# Varying a nanobody against a cupin protein

A tryptophan on a β-strand, with an arginine from a helix close by, is the landmark of this binding site. The target is an (S)-ureidoglycine aminohydrolase cupin domain-containing protein from Hyphomicrobiales, and the binder is a 124-residue nanobody. However plausible they seem, all structures and binding effects here are computed, not measured.

Target sequence: MMPDLIDFDSATTEPTRSAPSQDRILAGDPRWRSWIHFAEGDMTGGEWESTPGRWTIAYDKWEFLRILSGRGVLRRDDGHAIALEPGTTAIIRPGFTGVWEVSETMRKHFLVRHREG

Starting nanobody: EVQLVESGGRLVRTGGSLRLSCAASGFISSGETMGWFRQAPGKEREVVAAIFSDDDGTWHADFVKGRFTISRDNAKNTVYLQMNSLKPEDTAVYYCAAYVDEDVYLSRYEVEYWGQGTQVTVSS

Backbone model:
């Protein structure tokens, strides 16, 4: 049974290790870790970490994110960009294409929904 | 070509135990995240447990924590699900899954390869 309150600061899961596929990497050698705090239906929530690097993204999902630490830029293909820094809060919607750049190792909380709106 | 073959599903009594196996073949590297999903009649396929790439990290859904344990034998390219203290609500088809996408959020939409499923039935 899933608890009715989930504390994302809990350390009950081991992180995974992954990285962008090689064809998505534009710079650096970014390495990722993910702590999945819940996964239910089409929703997943947790914490994510990336070391410095730059890679392409193309979303077919919704993501709410809040940057916990680190620095970077999220840039849409048309050039519009936001700074990623502690406290940055954003939603990425299905159809977004662009580039995620991490200049200082970054951590975020996230909530993802895998259905298009 | 990657193929995933589940085995071990059968009828068991409430409180019983069962171990599922998923043999992977083809060109799966040892770095891929693997998982178990289940689908009960009338319900969506939902993630049960996952074992992440090279670091042996695992994740278990809250509804199976303390009862189910995922594990992997990389030498045999086989993933296991040890299921203890089984309940009637665990009755479902269990699917092995492989993720090749680097953004692993454990969603069924990220699964690249599925097995054909193995039926687990838990009787009262």

Numbering runs sequentially along each chain, following no antibody scheme. The starting nanobody reaches target Thr16 and Arg17 with its CDR2 loop, while CDR3 spreads from target Trp32 and Arg24 to His114. Each candidate is made from, and compared with, the current lead, meaning the best design so far.

## Ser107Arg

If you try Ser107Arg in CDR3, what do you anticipate for binding? Essentially no change is predicted.

Serine rests against target His114. The longer arginine instead reaches target Ala39 and hydrogen-bonds to Thr44 and the backbone of Gly41 and Met43. The pose shifts, bringing binder Val104 and Leu106 onto target Thr16, but binder Asp103 loses its salt bridge to target Arg24 and binder Glu110 leaves target His114. Gains and losses seem to cancel, and the current lead stays.

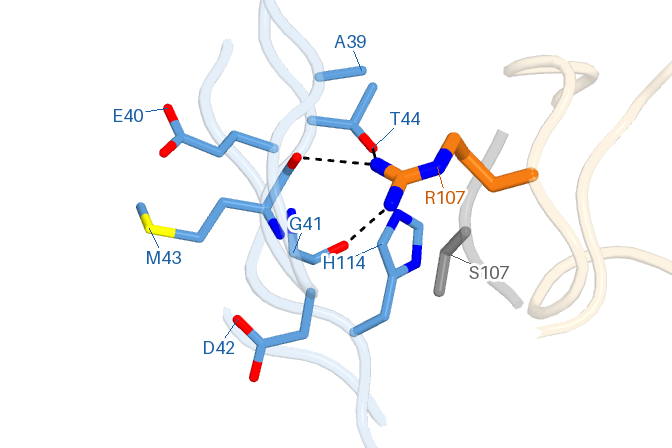
Ser107Arg near target Ala39, Gly41, Met43, Thr44 and His114, with the old side chain in gray, the new in orange and target residues in blue. In every panel, a dashed line is a polar contact in that particular model; the description keeps to bonds found in a majority of the models.

## Ser53Glu, Asp55Ser and Leu106Met

Could Ser53Glu, Asp55Ser and Leu106Met give the binder a tighter hold? No, the predicted hold is looser.

In the current lead, CDR2's Asp55 forms a salt bridge with target Arg17, CDR3's Leu106 lies against target Ile36, and binder Ser53 has no consistent partner. Serine at 55 cannot supply the charge, which may matter, but this candidate cannot be placed reliably on the target, so the cause remains open.

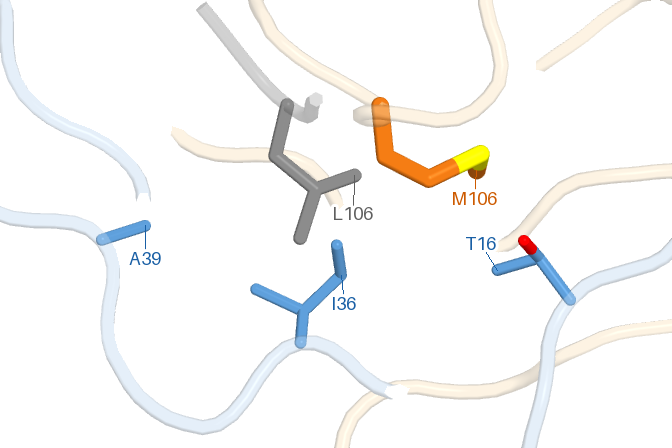
Leu106Met with target Thr16, Ile36 and Ala39.

## Phe52Ile and Trp59Ser

Does pairing Phe52Ile with Trp59Ser weaken binding? Yes, it is predicted to.

Both substitutions remove aromatic rings from CDR2, where Phe52 leans on target Thr16 and Trp59 has no stable contact. No dependable pose emerges. The rings may provide packing or support the loop, but their contributions cannot be separated.

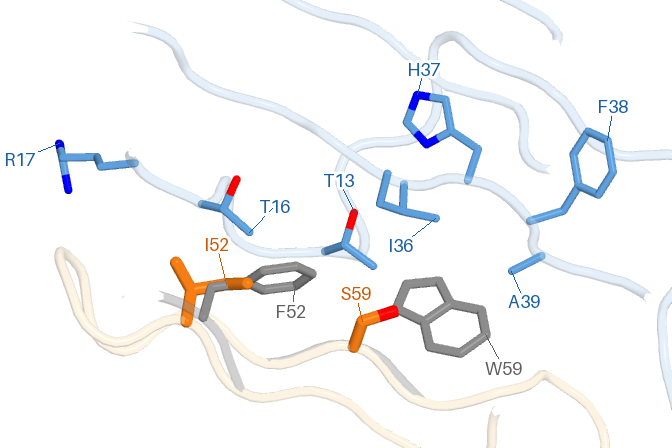
Phe52Ile and Trp59Ser, laid onto the earlier design's pose, with target Thr16, Arg17, Ile36 and Ala39.

## Trp59Met and Glu102His

With Trp59Met and Glu102His, is binding increased, decreased or unchanged? Decreased, by prediction.

Binder Glu102, in CDR3, makes a backbone hydrogen bond to target Ser18 and nestles against Ala19, Pro20, Ser21 and Trp32. Histidine removes a negative charge near target Arg24, a plausible cost. However, the new pose is uncertain, and losing CDR2's tryptophan could also contribute.

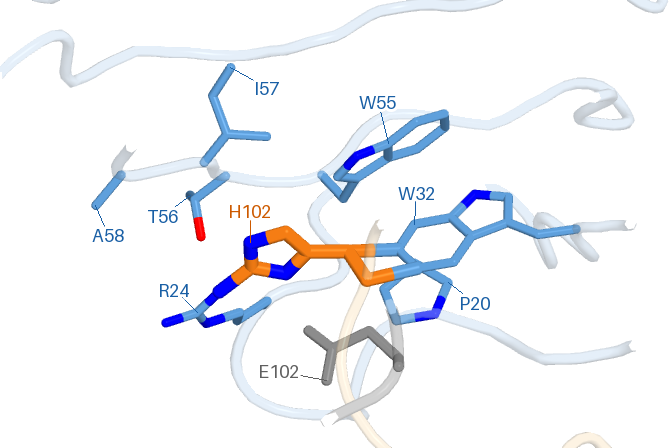
Glu102His with target Pro20, Arg24, Trp32 and Trp55.

## Glu102Gln, Arg108Gln and Tyr109Asn

Is the candidate with Glu102Gln, Arg108Gln and Tyr109Asn an improvement over the current lead? No, it is a predicted step backward.

Before these CDR3 changes, Arg108 only grazes target Gly41, while binder Tyr109 lies against target Asp42 and His114. Asparagine offers much less surface than tyrosine, and glutamine at 102 keeps glutamate's shape without its charge. Either could hurt, though there is no trustworthy pose to check.

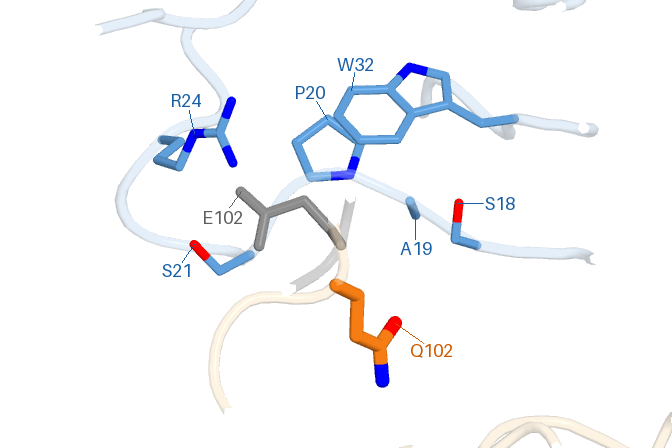
Glu102Gln with target Ser18 to Ser21, Arg24 and Trp32.

## Leu106Trp, Tyr109Ser and Glu110Asn

What would you expect from Leu106Trp, Tyr109Ser and Glu110Asn together? A decline in predicted binding.

Binder Tyr109 and Glu110 both contact target His114, and both become smaller, while the leucine facing target Ile36 becomes much bulkier. Lost packing and crowding are reasonable suspects, but the candidate's placement is unresolved.

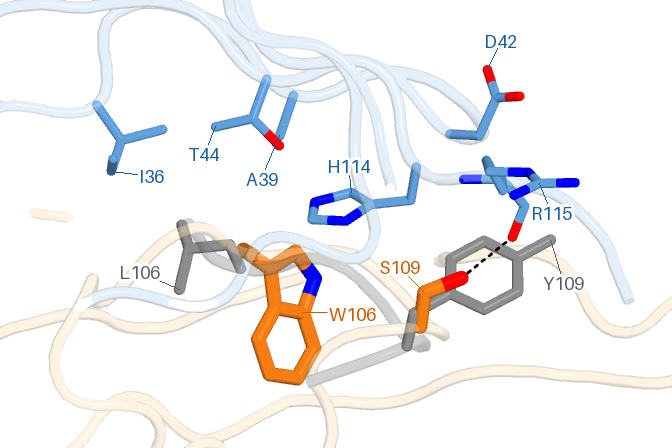
Tyr109Ser and Leu106Trp with target Ile36, Ala39, Asp42 and His114.

## Val104Tyr and Tyr109Gln

Could Val104Tyr and Tyr109Gln tighten the binder's grip? No, the modelled grip loosens.

Binder Val104 just brushes target Ser34, and a tyrosine may not fit there. Glutamine at 109 also gives up the ring beside target Asp42 and His114. Without a reliable pose these are only inferences. The starting design remains the current lead.

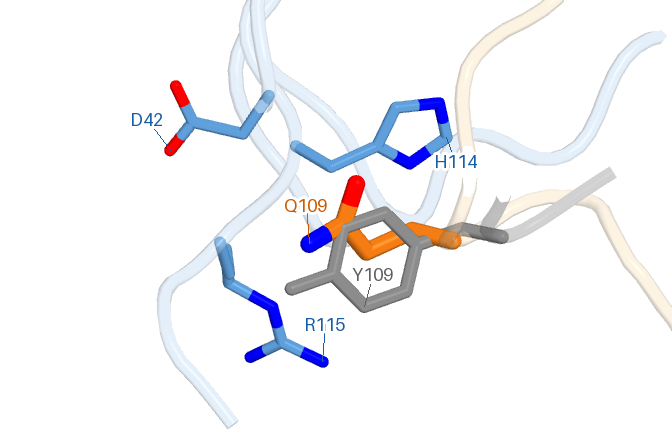
Tyr109Gln with target Asp42, His114 and Arg115.

## Glu32Lys

Does Glu32Lys, in CDR1, weaken binding? No, it is predicted to strengthen it, and this candidate becomes the current lead.

Neither side chain touches the target consistently. Elsewhere, binder Tyr109 gains contact with target Glu116, binder Asp55 loses its salt bridge to target Arg17, and binder Glu102 leaves target Ala19 and Pro20. These contacts do not explain the gain. The charge reversal may act through longer-range electrostatics or loop shape.

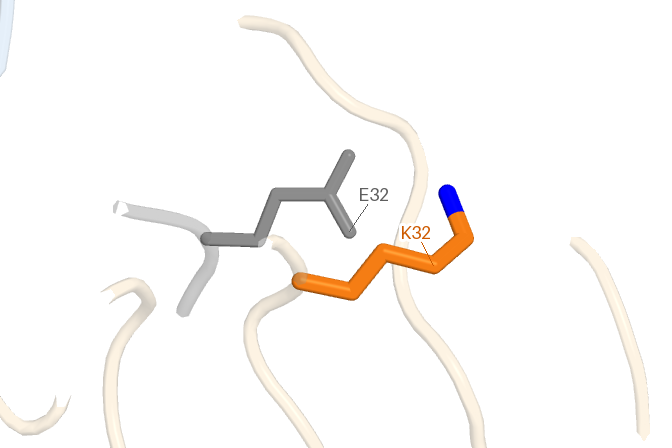
Glu32Lys, with no target residue close enough to draw.

## Asp54Phe, Asp103Glu and Glu112Asp

Do Asp54Phe, Asp103Glu and Glu112Asp leave binding increased, decreased or unchanged? Computed binding is decreased, so none is carried forward.

Binder Phe54 settles against target Arg17, Ser18, Ala19 and Arg31, where aspartate has no regular contact. Binder residue 103 trades packing on target Trp32 for a backbone hydrogen bond to Ser18, and binder residue 112 stays off the interface.

The pose shifts too. Binder Asp55 regains its salt bridge and Leu106 meets target Thr16, but binder Trp59, which in the current lead engages target Ile36 and Ala39, moves to target Glu14. The rearrangement may cost more than the new packing earns.

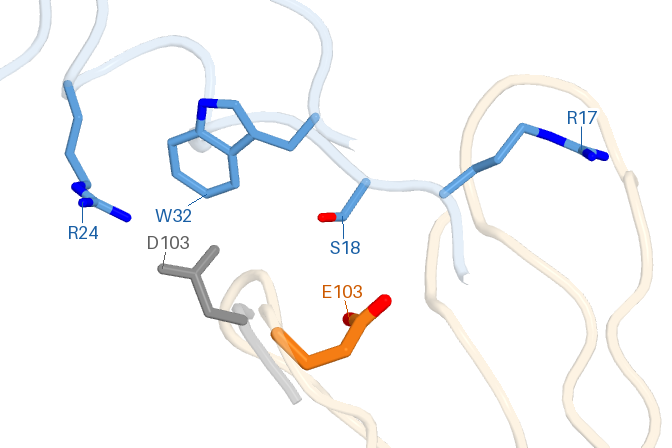
Asp103Glu with target Arg17, Ser18, Arg24 and Trp32.

## Asp56Glu and Tyr109Lys

Does the candidate with Asp56Glu and Tyr109Lys improve on the current lead? Yes, it is a predicted improvement, and both substitutions are kept.

CDR2's Asp56 has a salt bridge with target Arg17 and a hydrogen bond to its backbone. Glutamate instead lies along that arginine and bonds backbone to backbone. Binder Lys109 keeps tyrosine's contact with target His114 but not with Arg115 or Glu116, while binder Glu110 gains a hydrogen bond to that histidine. Neither substitution can be credited alone.

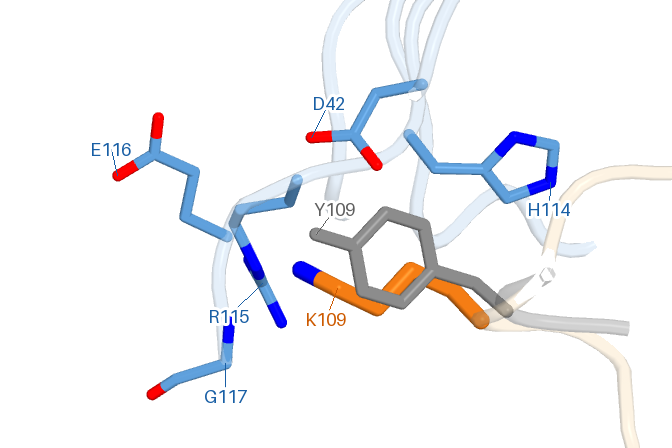
Tyr109Lys with target Asp42, His114, Arg115 and Glu116.

## Asp54Phe, Glu56Asp and Gly57Ser

If you try Asp54Phe, Glu56Asp and Gly57Ser in CDR2, what do you anticipate? The prediction is an improvement, and this becomes the current lead.

Binder Phe54 again covers target Arg17, Ser18, Ala19 and Arg31. Binder residue 56, back to aspartate, lets go of the target, while Ser57 sits against target Thr16, which glycine hardly reaches. An aromatic ring suits arginine's flat, charged tip and long hydrocarbon stem, so the added packing plausibly helps. Since Phe54 also appears in an earlier losing candidate, any benefit seems to depend on the accompanying substitutions.

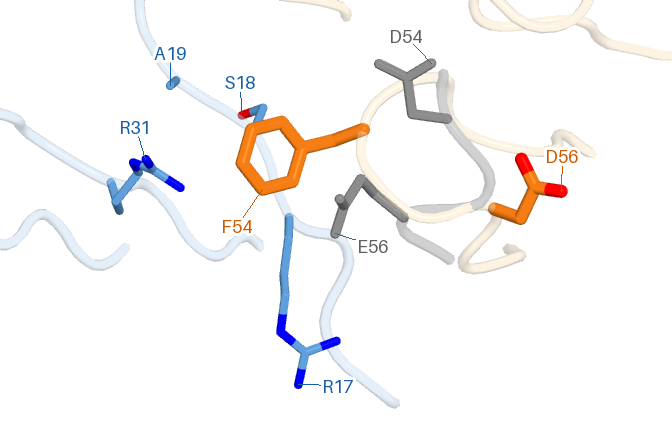
Asp54Phe and Glu56Asp, with the old binder laid onto the new pose, beside target Arg17, Ser18, Ala19 and Arg31.

## Glu102Asp

Could Glu102Asp give the binder a tighter hold? No, the predicted hold stays similar, and the current lead stands.

By now, binder Glu102 has no persistent contact. The shorter aspartate tucks against target Pro20 and Ser21, hydrogen-bonds to that serine's backbone and side chain, and forms a salt bridge with target Arg24. The cost of stripping water from these polar groups may offset their new bonds.

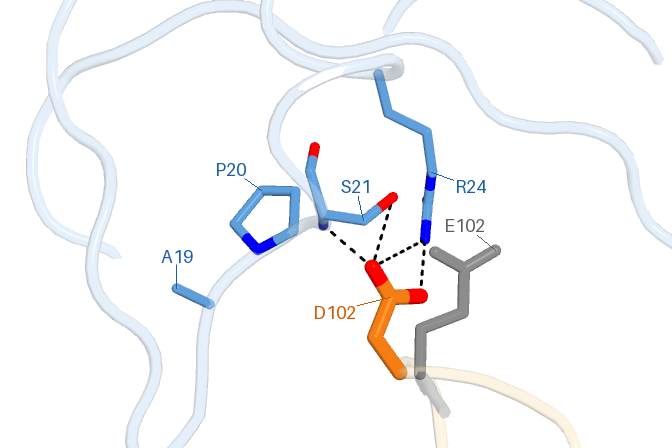
Glu102Asp with target Ala19, Pro20, Ser21 and Arg24.

## Glu102Asp, Asp103Glu and Lys109Tyr

Does combining Glu102Asp, Asp103Glu and Lys109Tyr weaken binding? No, modelled binding looks unaffected, and the current lead is retained.

Here binder Asp102 merely skims target Ser18. Binder Glu103 preserves aspartate's salt bridge to target Arg24 and its packing on Trp32, suggesting that either acid can serve. Binder Tyr109 contacts target Asp42, His114 and Glu116 but lacks lysine's hydrogen bond to the target's Arg115 backbone. Framework Phe63 also meets target Met2, with no evident net benefit.

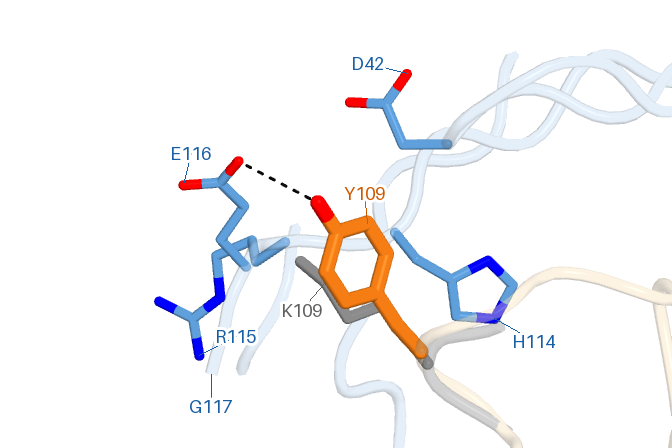
Lys109Tyr in the combined candidate, with target Asp42, His114, Arg115 and Glu116.

## Lys109Tyr

How would you classify binding with Lys109Tyr alone: increased, decreased or unchanged? Unchanged in the prediction, so lysine stays.

Both side chains rest on target His114. Lysine adds a hydrogen bond to the backbone of target Arg115, whereas tyrosine spreads onto target Asp42 and Glu116. The exchange appears roughly even.

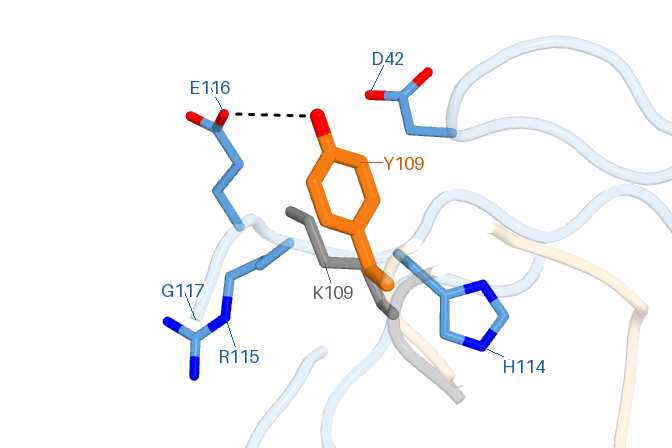
Lys109Tyr alone, with target Asp42, His114, Arg115 and Glu116.

## Asp55Gln and Glu102His

Is the candidate with Asp55Gln and Glu102His an improvement over the current lead? No, it is predicted to be a large step backward, and is dropped.

Binder Asp55 forms a salt bridge with target Arg17 that neutral glutamine cannot make. Binder Glu102 has no lasting contact, but histidine removes its charge from the vicinity of target Arg24. Losing acids around these arginines may explain the fall, although no credible pose is available to confirm it.

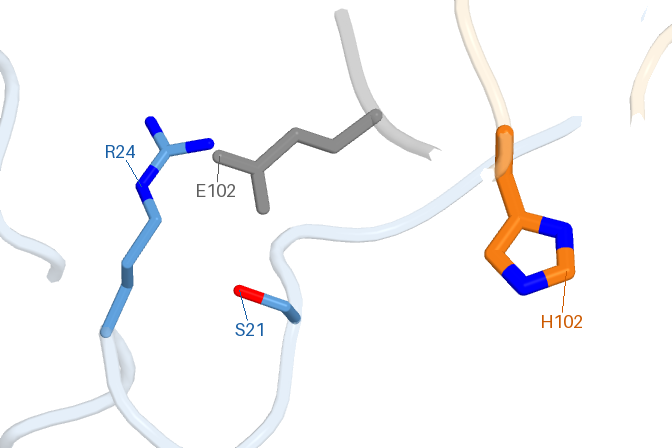
Glu102His, laid onto the earlier design's pose, with target Ser21 and Arg24.

## Gly31Ile, Glu102Asp and Lys109Tyr

What would you expect from Gly31Ile, Glu102Asp and Lys109Tyr? An improvement in predicted binding, and all are carried forward.

Unlike the glutamate it replaces, binder Asp102 fits against target Pro20 and Trp32, hydrogen-bonds to Ser21 and pairs with Arg24. Binder Tyr109 trades lysine's hydrogen bond for packing across target Asp42, His114, Arg115 and Glu116. In CDR1, residue 31 has no regular contact before or after, but neighbouring Lys32 gains a hydrogen bond to target Ser21.

Because the CDR3 substitutions are each neutral alone, isoleucine may help by restricting CDR1's flexibility. It is never tested alone, however, so the credit belongs to the combination.

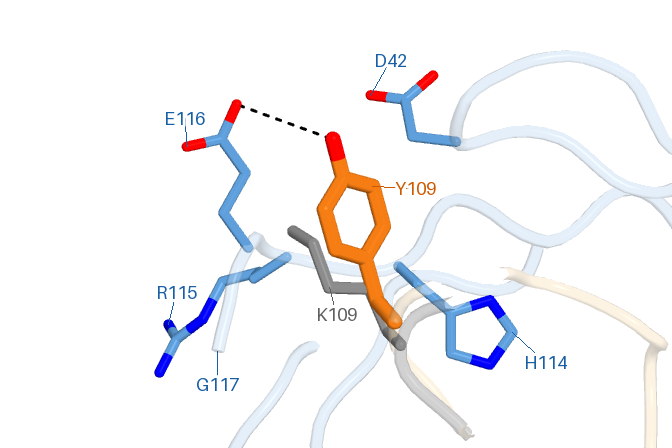
Lys109Tyr in this candidate, with target Asp42, His114, Arg115 and Glu116.

## What this target wants from a binder

That last candidate is the best overall, with a confidently modelled interface and far better predicted binding than the start. It differs from the start by Gly31Ile, Glu32Lys, Asp54Phe, Gly57Ser and Glu102Asp.

Final nanobody: EVQLVESGGRLVRTGGSLRLSCAASGFISSIKTMGWFRQAPGKEREVVAAIFSFDDSTWHADFVKGRFTISRDNAKNTVYLQMNSLKPEDTAVYYCAAYVDDDVYLSRYEVEYWGQGTQVTVSS

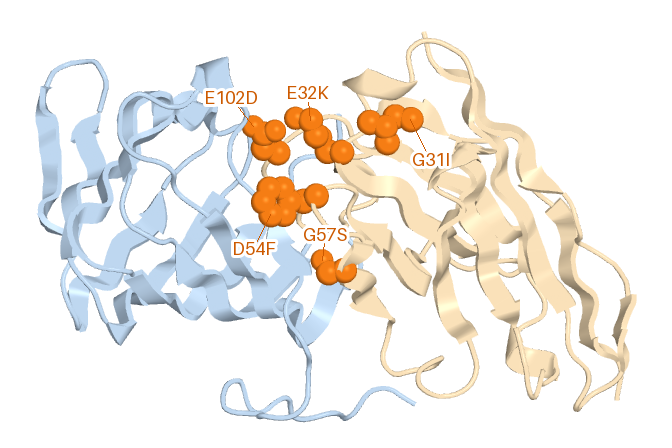
The whole final complex, with the target pale blue, the binder pale orange and side chains that differ from the start as orange spheres.

The predictions favor acids facing the target's arginines: binder Asp55 at target Arg17, and binder Asp102 and Asp103 at target Arg24, beside Trp32. They also favor an aromatic CDR2, with Phe52 on target Thr16, Phe54 by target Arg17 and Arg31, and Trp59 on target Ile36 and Ala39. The binder's small Ser57 adds a hydrogen bond to the target's Arg17 backbone.

In CDR3, Leu106 provides hydrophobic contact with target Ile36, and Tyr105, never varied, lies against target Thr44, Lys61, Phe110, Val112 and His114. Binder position 109 accepts tyrosine or lysine against that histidine. In CDR1, lysine is favored over glutamate at 32, the only gain traced to a single substitution.

The predictions disfavor candidates that neutralize binder positions 55 or 102, strip CDR2 of its rings, or put serine, asparagine or glutamine at 109. Each of those warnings comes from substitutions made in groups, so it is firmer for the combination than for any one residue.